User: How does a minibinder grip a surface that mixes greasy side chains, exposed backbone and charges of both signs? The site is on the arginine repressor from Actinomycetaceae.

Target: MTAQERVQPATRAARHVLIAKILGERAVHSQGELRAHVLKEGFSVTQATLSRDLDELNAVKVRDSDGNQVYRIPDETELYNAAMGARAQLERWCPEVLVSAQRAENQLVLRTPPGAAHILAGGIDKAMLGGVLGCVAGDDTVLVVAESAERAETLREELLRLA

Starting binder: HRSEEERERRRRRRAQIFREFAEELRRQFPDASEAEIFGGGYSLDELFAMYQAFVEQWEAENQ

Expert: It has to cover the nonpolar parts while giving polar groups suitable partners, and this binder brings three helices to the task. All structures and binding changes here are predictions, not measurements.

User: The first mutant changes binder Arg19 to Ser and Phe48 to Trp. What happens?

Expert: Arg19, in helix 1, grazes target Pro113 and Pro114, while Phe48, in helix 3, lies against target Arg92 and Trp93. Predicted affinity rises, and both mutations are kept. Ser19 stays marginal, but Trp48 also reaches target Glu96. The larger ring may explain the gain, though neither mutation is tested alone.

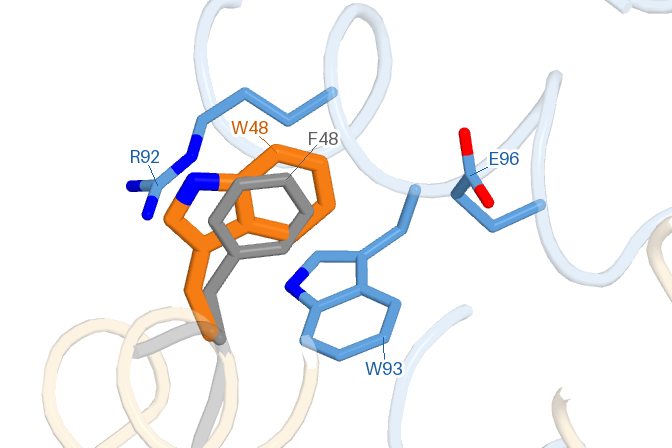
Phe48 to Trp beside target Arg92, Trp93 and Glu96, with the old side chain gray, the new orange and the target blue. Here and below, any dashes link polar atoms that lie close in one sampled model; the discussion ignores those that don't recur across predictions.

User: What about Phe18 to Glu with Glu34 to Asp?

Expert: Phe18, in helix 1, nestles among target Trp93, Val97, Pro113, Ala116 and Ile119. Glu34, in helix 2, sits near target Asp139. Computed binding goes down sharply, and no reliable pose emerges. Burying a carboxylate in that nonpolar pocket is a likely cause.

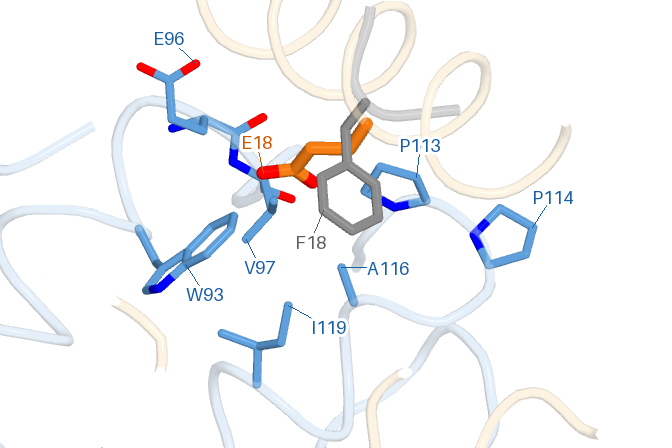
Phe18 to Glu, overlaid on the earlier pose, among target Trp93, Val97 and Ile119.

User: And Phe38 to Ile, Asp45 to Gln and Tyr51 to Phe?

Expert: Phe38, in helix 2, covers target Gly115 and His118. In helix 3, Asp45 bonds with target Gln89 and Arg92, while Tyr51 touches target Trp93 and hydrogen-bonds to Glu96. The combination is expected to hurt. Ile38 keeps only His118, Gln45 loses the Arg92 salt bridge and Phe51 loses the hydrogen bond, so the cost may be shared.

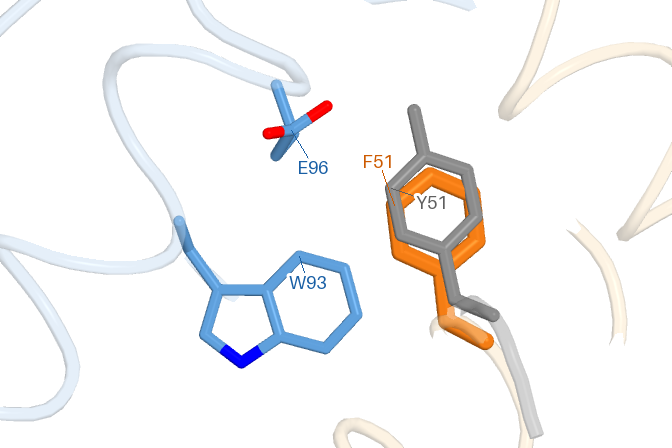
Tyr51 to Phe beside target Trp93 and Glu96.

User: What does Ala15 to Gly do?

Expert: Ala15, in helix 1, rests on target Pro113. Predicted affinity holds about level, so alanine stays. Glycine only brushes the target, suggesting that the methyl contributes little.

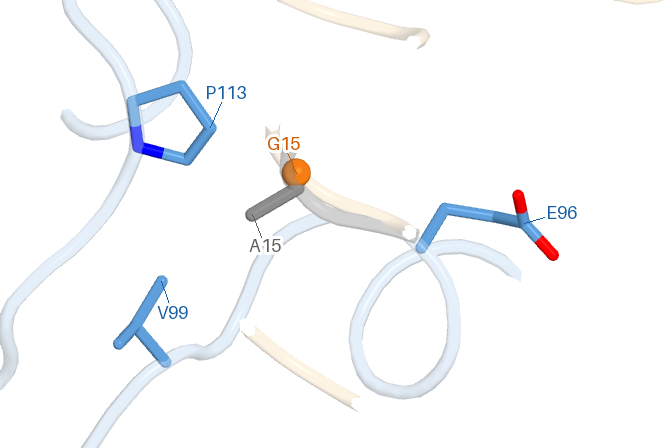
Ala15 to Gly near target Glu96, Val99 and Pro113.

User: How about Arg11 to Phe with Trp48 to Asp?

Expert: Arg11, in helix 1, hydrogen-bonds to the target's Val99 backbone and touches its Ala163. Trp48 spans target Arg92, Trp93 and Glu96. The pair is predicted to destabilize the complex greatly, leaving no trustworthy pose. Phenylalanine's ring cannot donate that bond, and Asp48 probably trades packing for repulsion from Glu96.

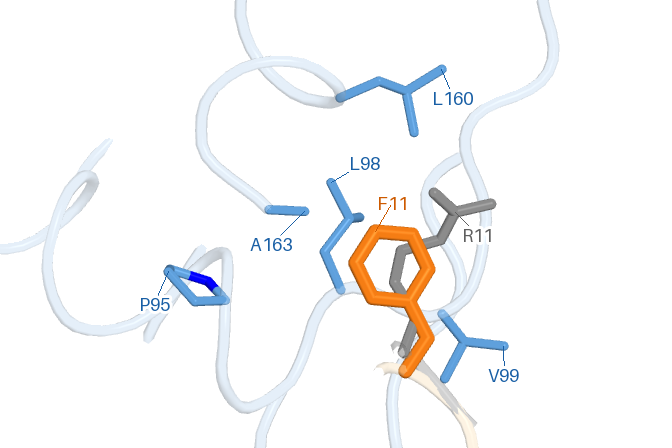
Arg11 to Phe near target Leu98, Val99 and Ala163.

User: And Glu34 to Asn?

Expert: Glu34 holds its negative charge close to target Asp139. Computed binding goes up, making this the best design so far. Asn34 hydrogen-bonds to Asp139 and touches target Gly115, while binder Phe38 gains target Ile119. The neutral amide probably turns repulsion into attraction.

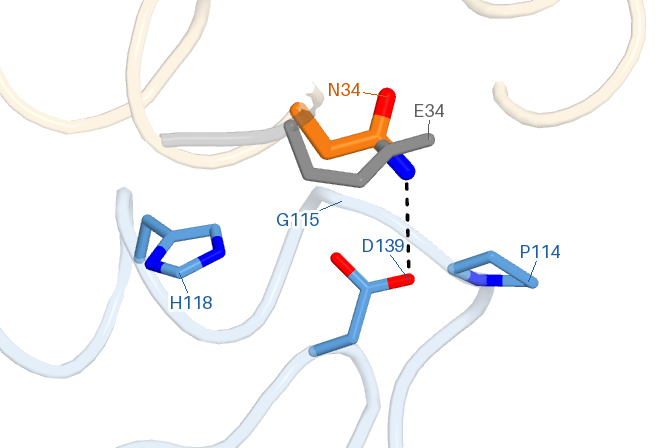
Glu34 to Asn beside target Gly115 and Asp139.

User: What about Ala32 to Leu?

Expert: Ala32 sits in a binder loop without lasting target contact. Predicted affinity is essentially unchanged, and alanine stays. Leucine finds no steady partner either.

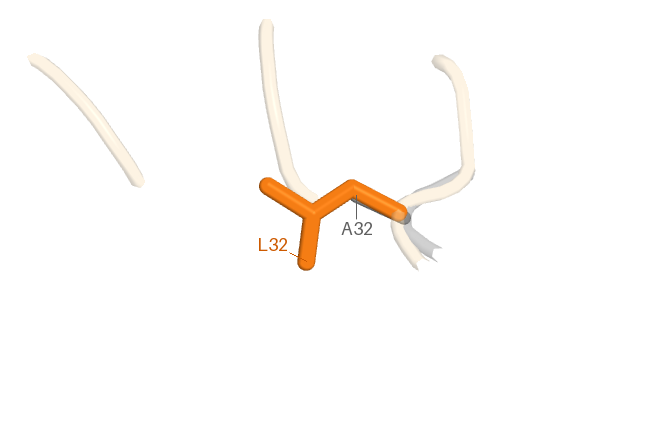
Ala32 to Leu, with no target residue close enough to draw.

User: What follows from Arg14 to Lys, Leu44 to Asp and Tyr51 to Phe?

Expert: Arg14, in helix 1, pairs with target Glu96. Leu44, in helix 3, touches target Gln89 and Ile119, and Tyr51 meets target Trp93 and Glu96. This mutant is predicted to stabilize the complex, and all three mutations carry forward. Lys14 keeps the salt bridge and bonds to the target's Pro95 backbone. Asp44 forms a salt bridge with target Arg92 and a hydrogen bond with Trp93, while binder Glu8 gains target Val99 and Ser100. Together these may outweigh the hydrogen bond that Phe51 gives up.

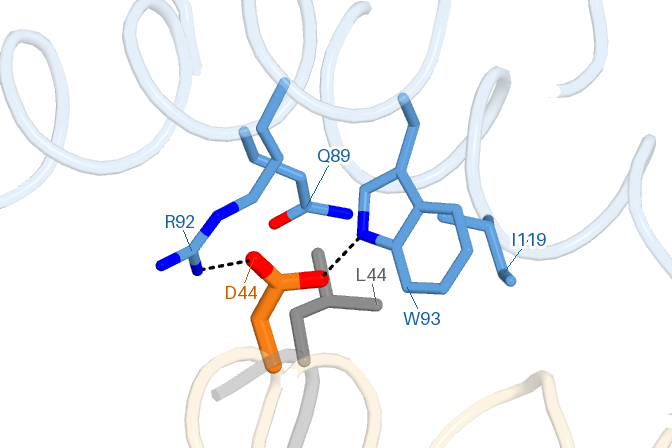
Leu44 to Asp among target Gln89, Arg92, Trp93 and Ile119.

User: And Phe51 to Arg?

Expert: Phe51 leans on target Trp93 and Glu96. Predicted affinity falls. Arg51 keeps both contacts and adds a salt bridge to Glu96, but binder Glu8 and Arg11 lose packing around target Val99. An exposed charge pair may be worth less here than an aromatic ring.

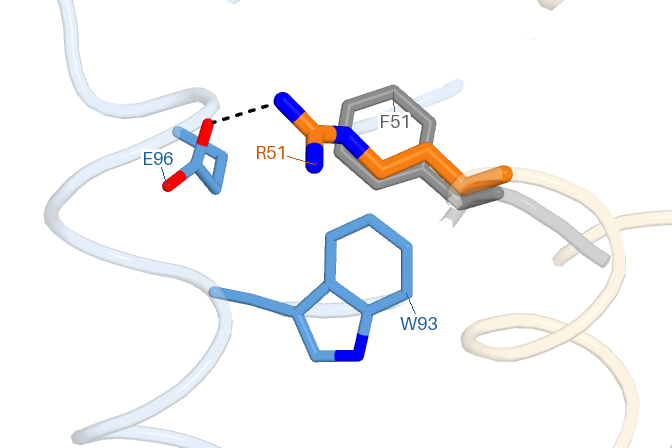
Phe51 to Arg beside target Trp93 and Glu96.

User: How does Arg11 to Tyr with Phe51 to Met fare?

Expert: Arg11 lies along target Leu98 and bonds to the Val99 backbone, while Phe51 covers target Trp93 and Glu96. Computed binding goes down steeply. Tyr11 touches Val99 without the bond, Met51 keeps only Trp93, and binder Glu8 and Arg12 lose Val99. Helix 1 seems to lose an anchor.

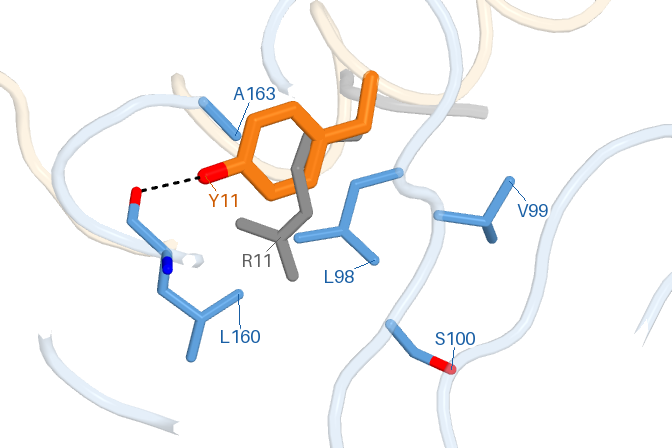
Arg11 to Tyr near target Leu98, Val99 and Ser100.

User: What about Asp44 to Gln with Trp48 to Val?

Expert: Both original residues engage target Arg92 and Trp93, and Trp48 also reaches target Glu96. These mutations are expected to hurt. Gln44 still bonds to Trp93, but neither it nor binder Asp45 forms a salt bridge with Arg92, and Val48 misses Glu96. Lost charge and lost bulk may both matter.

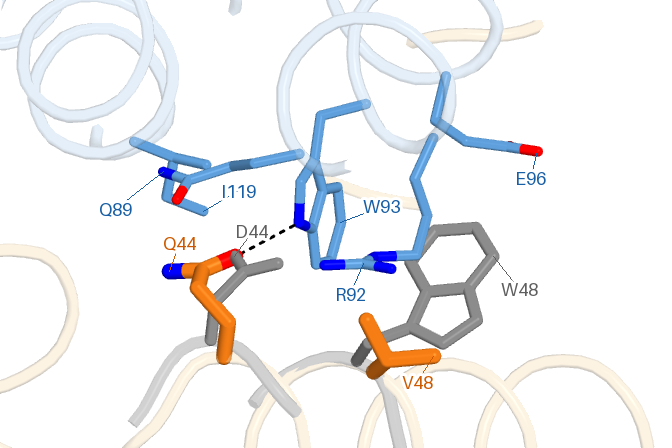
Asp44 to Gln and Trp48 to Val near target Arg92, Trp93 and Glu96.

User: And Glu8 to Val, Phe18 to Asn and Phe38 to Ile?

Expert: Glu8, in helix 1, touches target Val99 and Ser100. Phe18 fills the nonpolar pocket, and Phe38 covers target Gly115, His118 and Ile119. Predicted affinity falls a long way, with no dependable pose. Removing both rings probably strips away much of the hydrophobic contact.

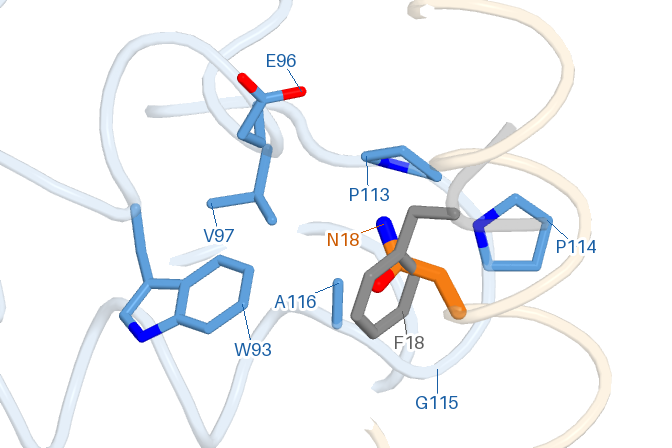
Phe18 to Asn among target Trp93, Val97 and Pro113.

User: What happens with Phe18 to Val and Trp48 to Glu?

Expert: Both rings contact target Trp93, Phe18 from within the pocket. The mutant is predicted to destabilize the complex severely, and its placement is uncertain. Valine probably underfills the pocket, while Glu48 may repel target Glu96.

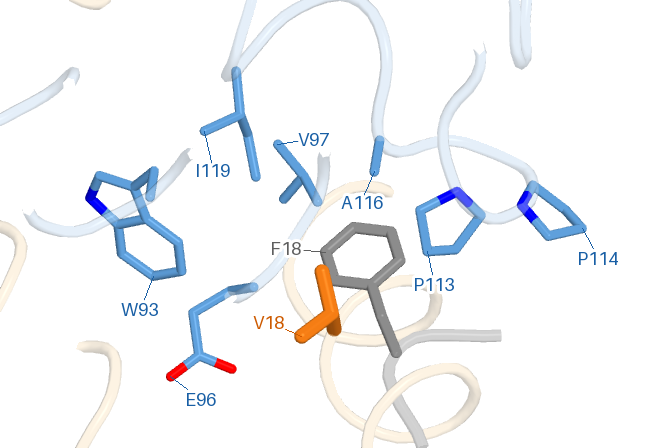
Phe18 to Val among target Trp93, Val97 and Ile119.

User: How about Ser19 to His?

Expert: Ser19 skims target Pro113 and Pro114. Computed binding hardly moves, so serine stays. His19 settles against Pro114, but this peripheral contact apparently adds little.

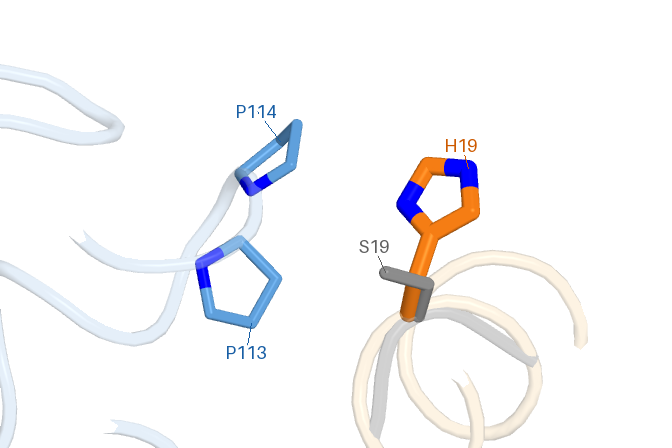
Ser19 to His beside target Pro113 and Pro114.

User: And Arg12 to Trp, Phe18 to Ile and Phe38 to Tyr?

Expert: Arg12, in helix 1, touches target Val99, Phe18 occupies the pocket, and Phe38 lies over target Gly115, His118 and Ile119. The set is expected to hurt badly, and no convincing pose appears. Branched isoleucine may fit the pocket poorly, though the other mutations could contribute.

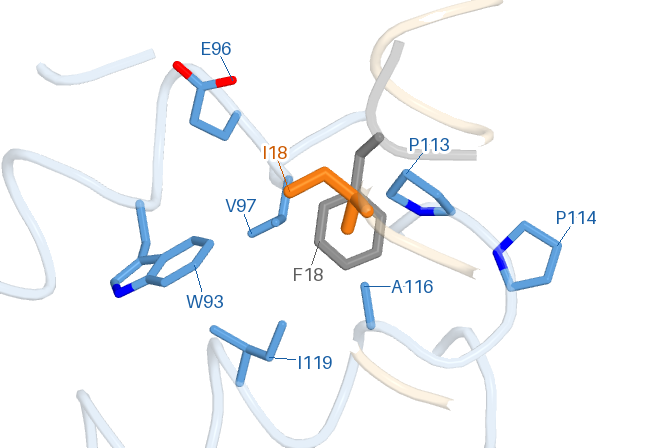
Phe18 to Ile among target Trp93, Val97 and Ala116.

User: What does Phe18 to Leu do alone?

Expert: Phe18 contacts target Trp93, Val97, Pro113, Gly115, Ala116 and Ile119. Predicted affinity falls sharply. Leu18 retains only Val97 and Pro113, and binder Arg11 loses its backbone bond. Being greasy is apparently insufficient without the ring's size and flat shape.

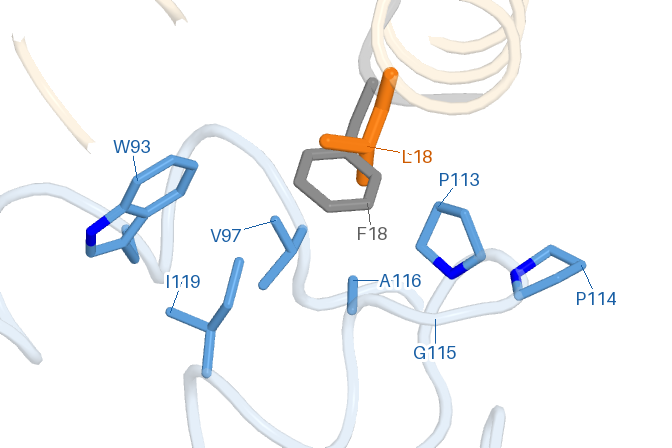
Phe18 to Leu among target Trp93, Val97, Pro113 and Ile119.

User: What about Asn34 to Ser with Asp44 to Phe?

Expert: Asn34 meets target Gly115 and Asp139, while Asp44 engages target Gln89, Arg92 and Trp93. Computed binding goes down. Ser34 keeps the Asp139 hydrogen bond but loses its packing. Phe44 rests on target Gln89, Gly122 and Gly123, which probably fails to repay the lost polar bonds.

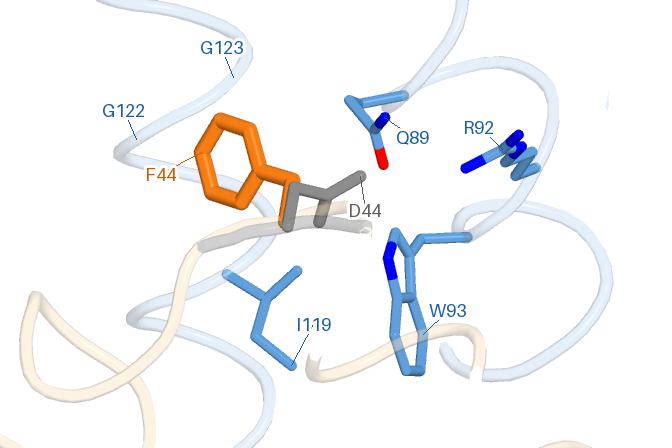
Asp44 to Phe near target Gln89, Arg92, Gly122 and Gly123.

User: And Asp44 to Leu with Trp48 to Phe?

Expert: Asp44 bonds to target Arg92 and Trp93, and Trp48 covers both plus target Glu96. Restoring these starting residues is predicted to destabilize the complex. Leu44 exchanges those bonds for contact with target Ile119, Phe48 misses Glu96, and binder Lys14 loses its salt bridge. This fits the earlier gains without separating the two positions.

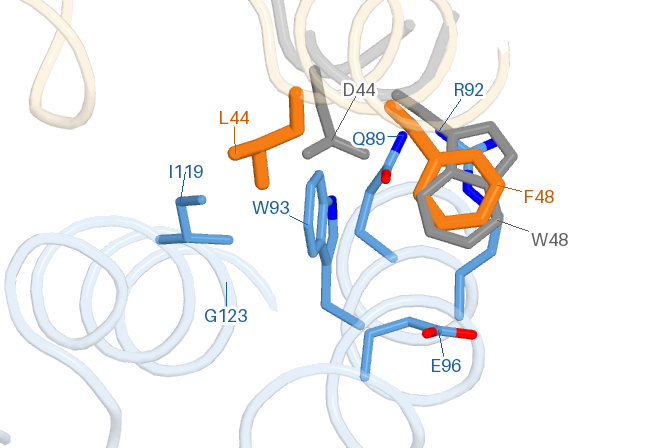
Asp44 to Leu and Trp48 to Phe near target Arg92, Trp93, Glu96 and Ile119.

User: Which design is best overall?

Expert: It carries Arg14 to Lys, Arg19 to Ser, Glu34 to Asn, Leu44 to Asp, Phe48 to Trp and Tyr51 to Phe. Its predicted affinity is far above the starting binder's, and its interface is modelled with confidence.

Final binder: HRSEEERERRRRRKAQIFSEFAEELRRQFPDASNAEIFGGGYSDDELWAMFQAFVEQWEAENQ

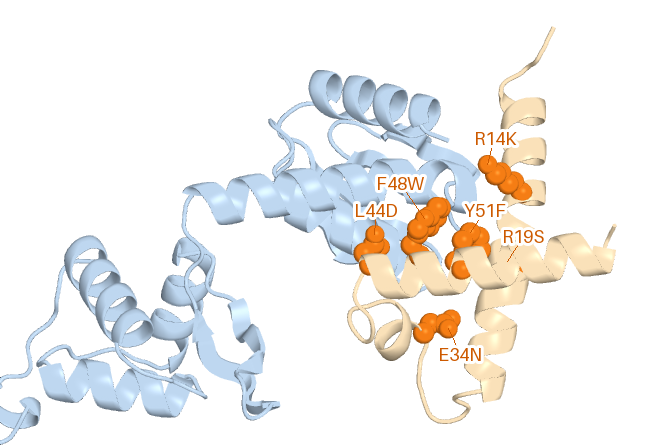
The whole final complex, with the target pale blue, the binder pale orange and side chains that differ from the start as orange spheres.

User: What does this target want from a binder?

Expert: The predictions favor an aromatic core ringed by matched polar groups. Binder Phe18 fills the pocket between target Trp93 and Pro113, Trp48 and Phe51 cover Trp93, and Phe38 lies over target His118, although positions 38 and 48 change only alongside others.

Around that core, they favor Arg11 as a donor to the target's Val99 backbone, neutral Asn34 beside target Asp139, a positive residue at 14 facing target Glu96, and acids at 44 and 45 facing target Arg92. The mutations at binder positions 15, 19 and 32 make little difference when tried alone.

They argue against smaller or polar side chains at 18, rings at 11, acids at 34 or 48, and giving up the ring at 51 for a salt bridge.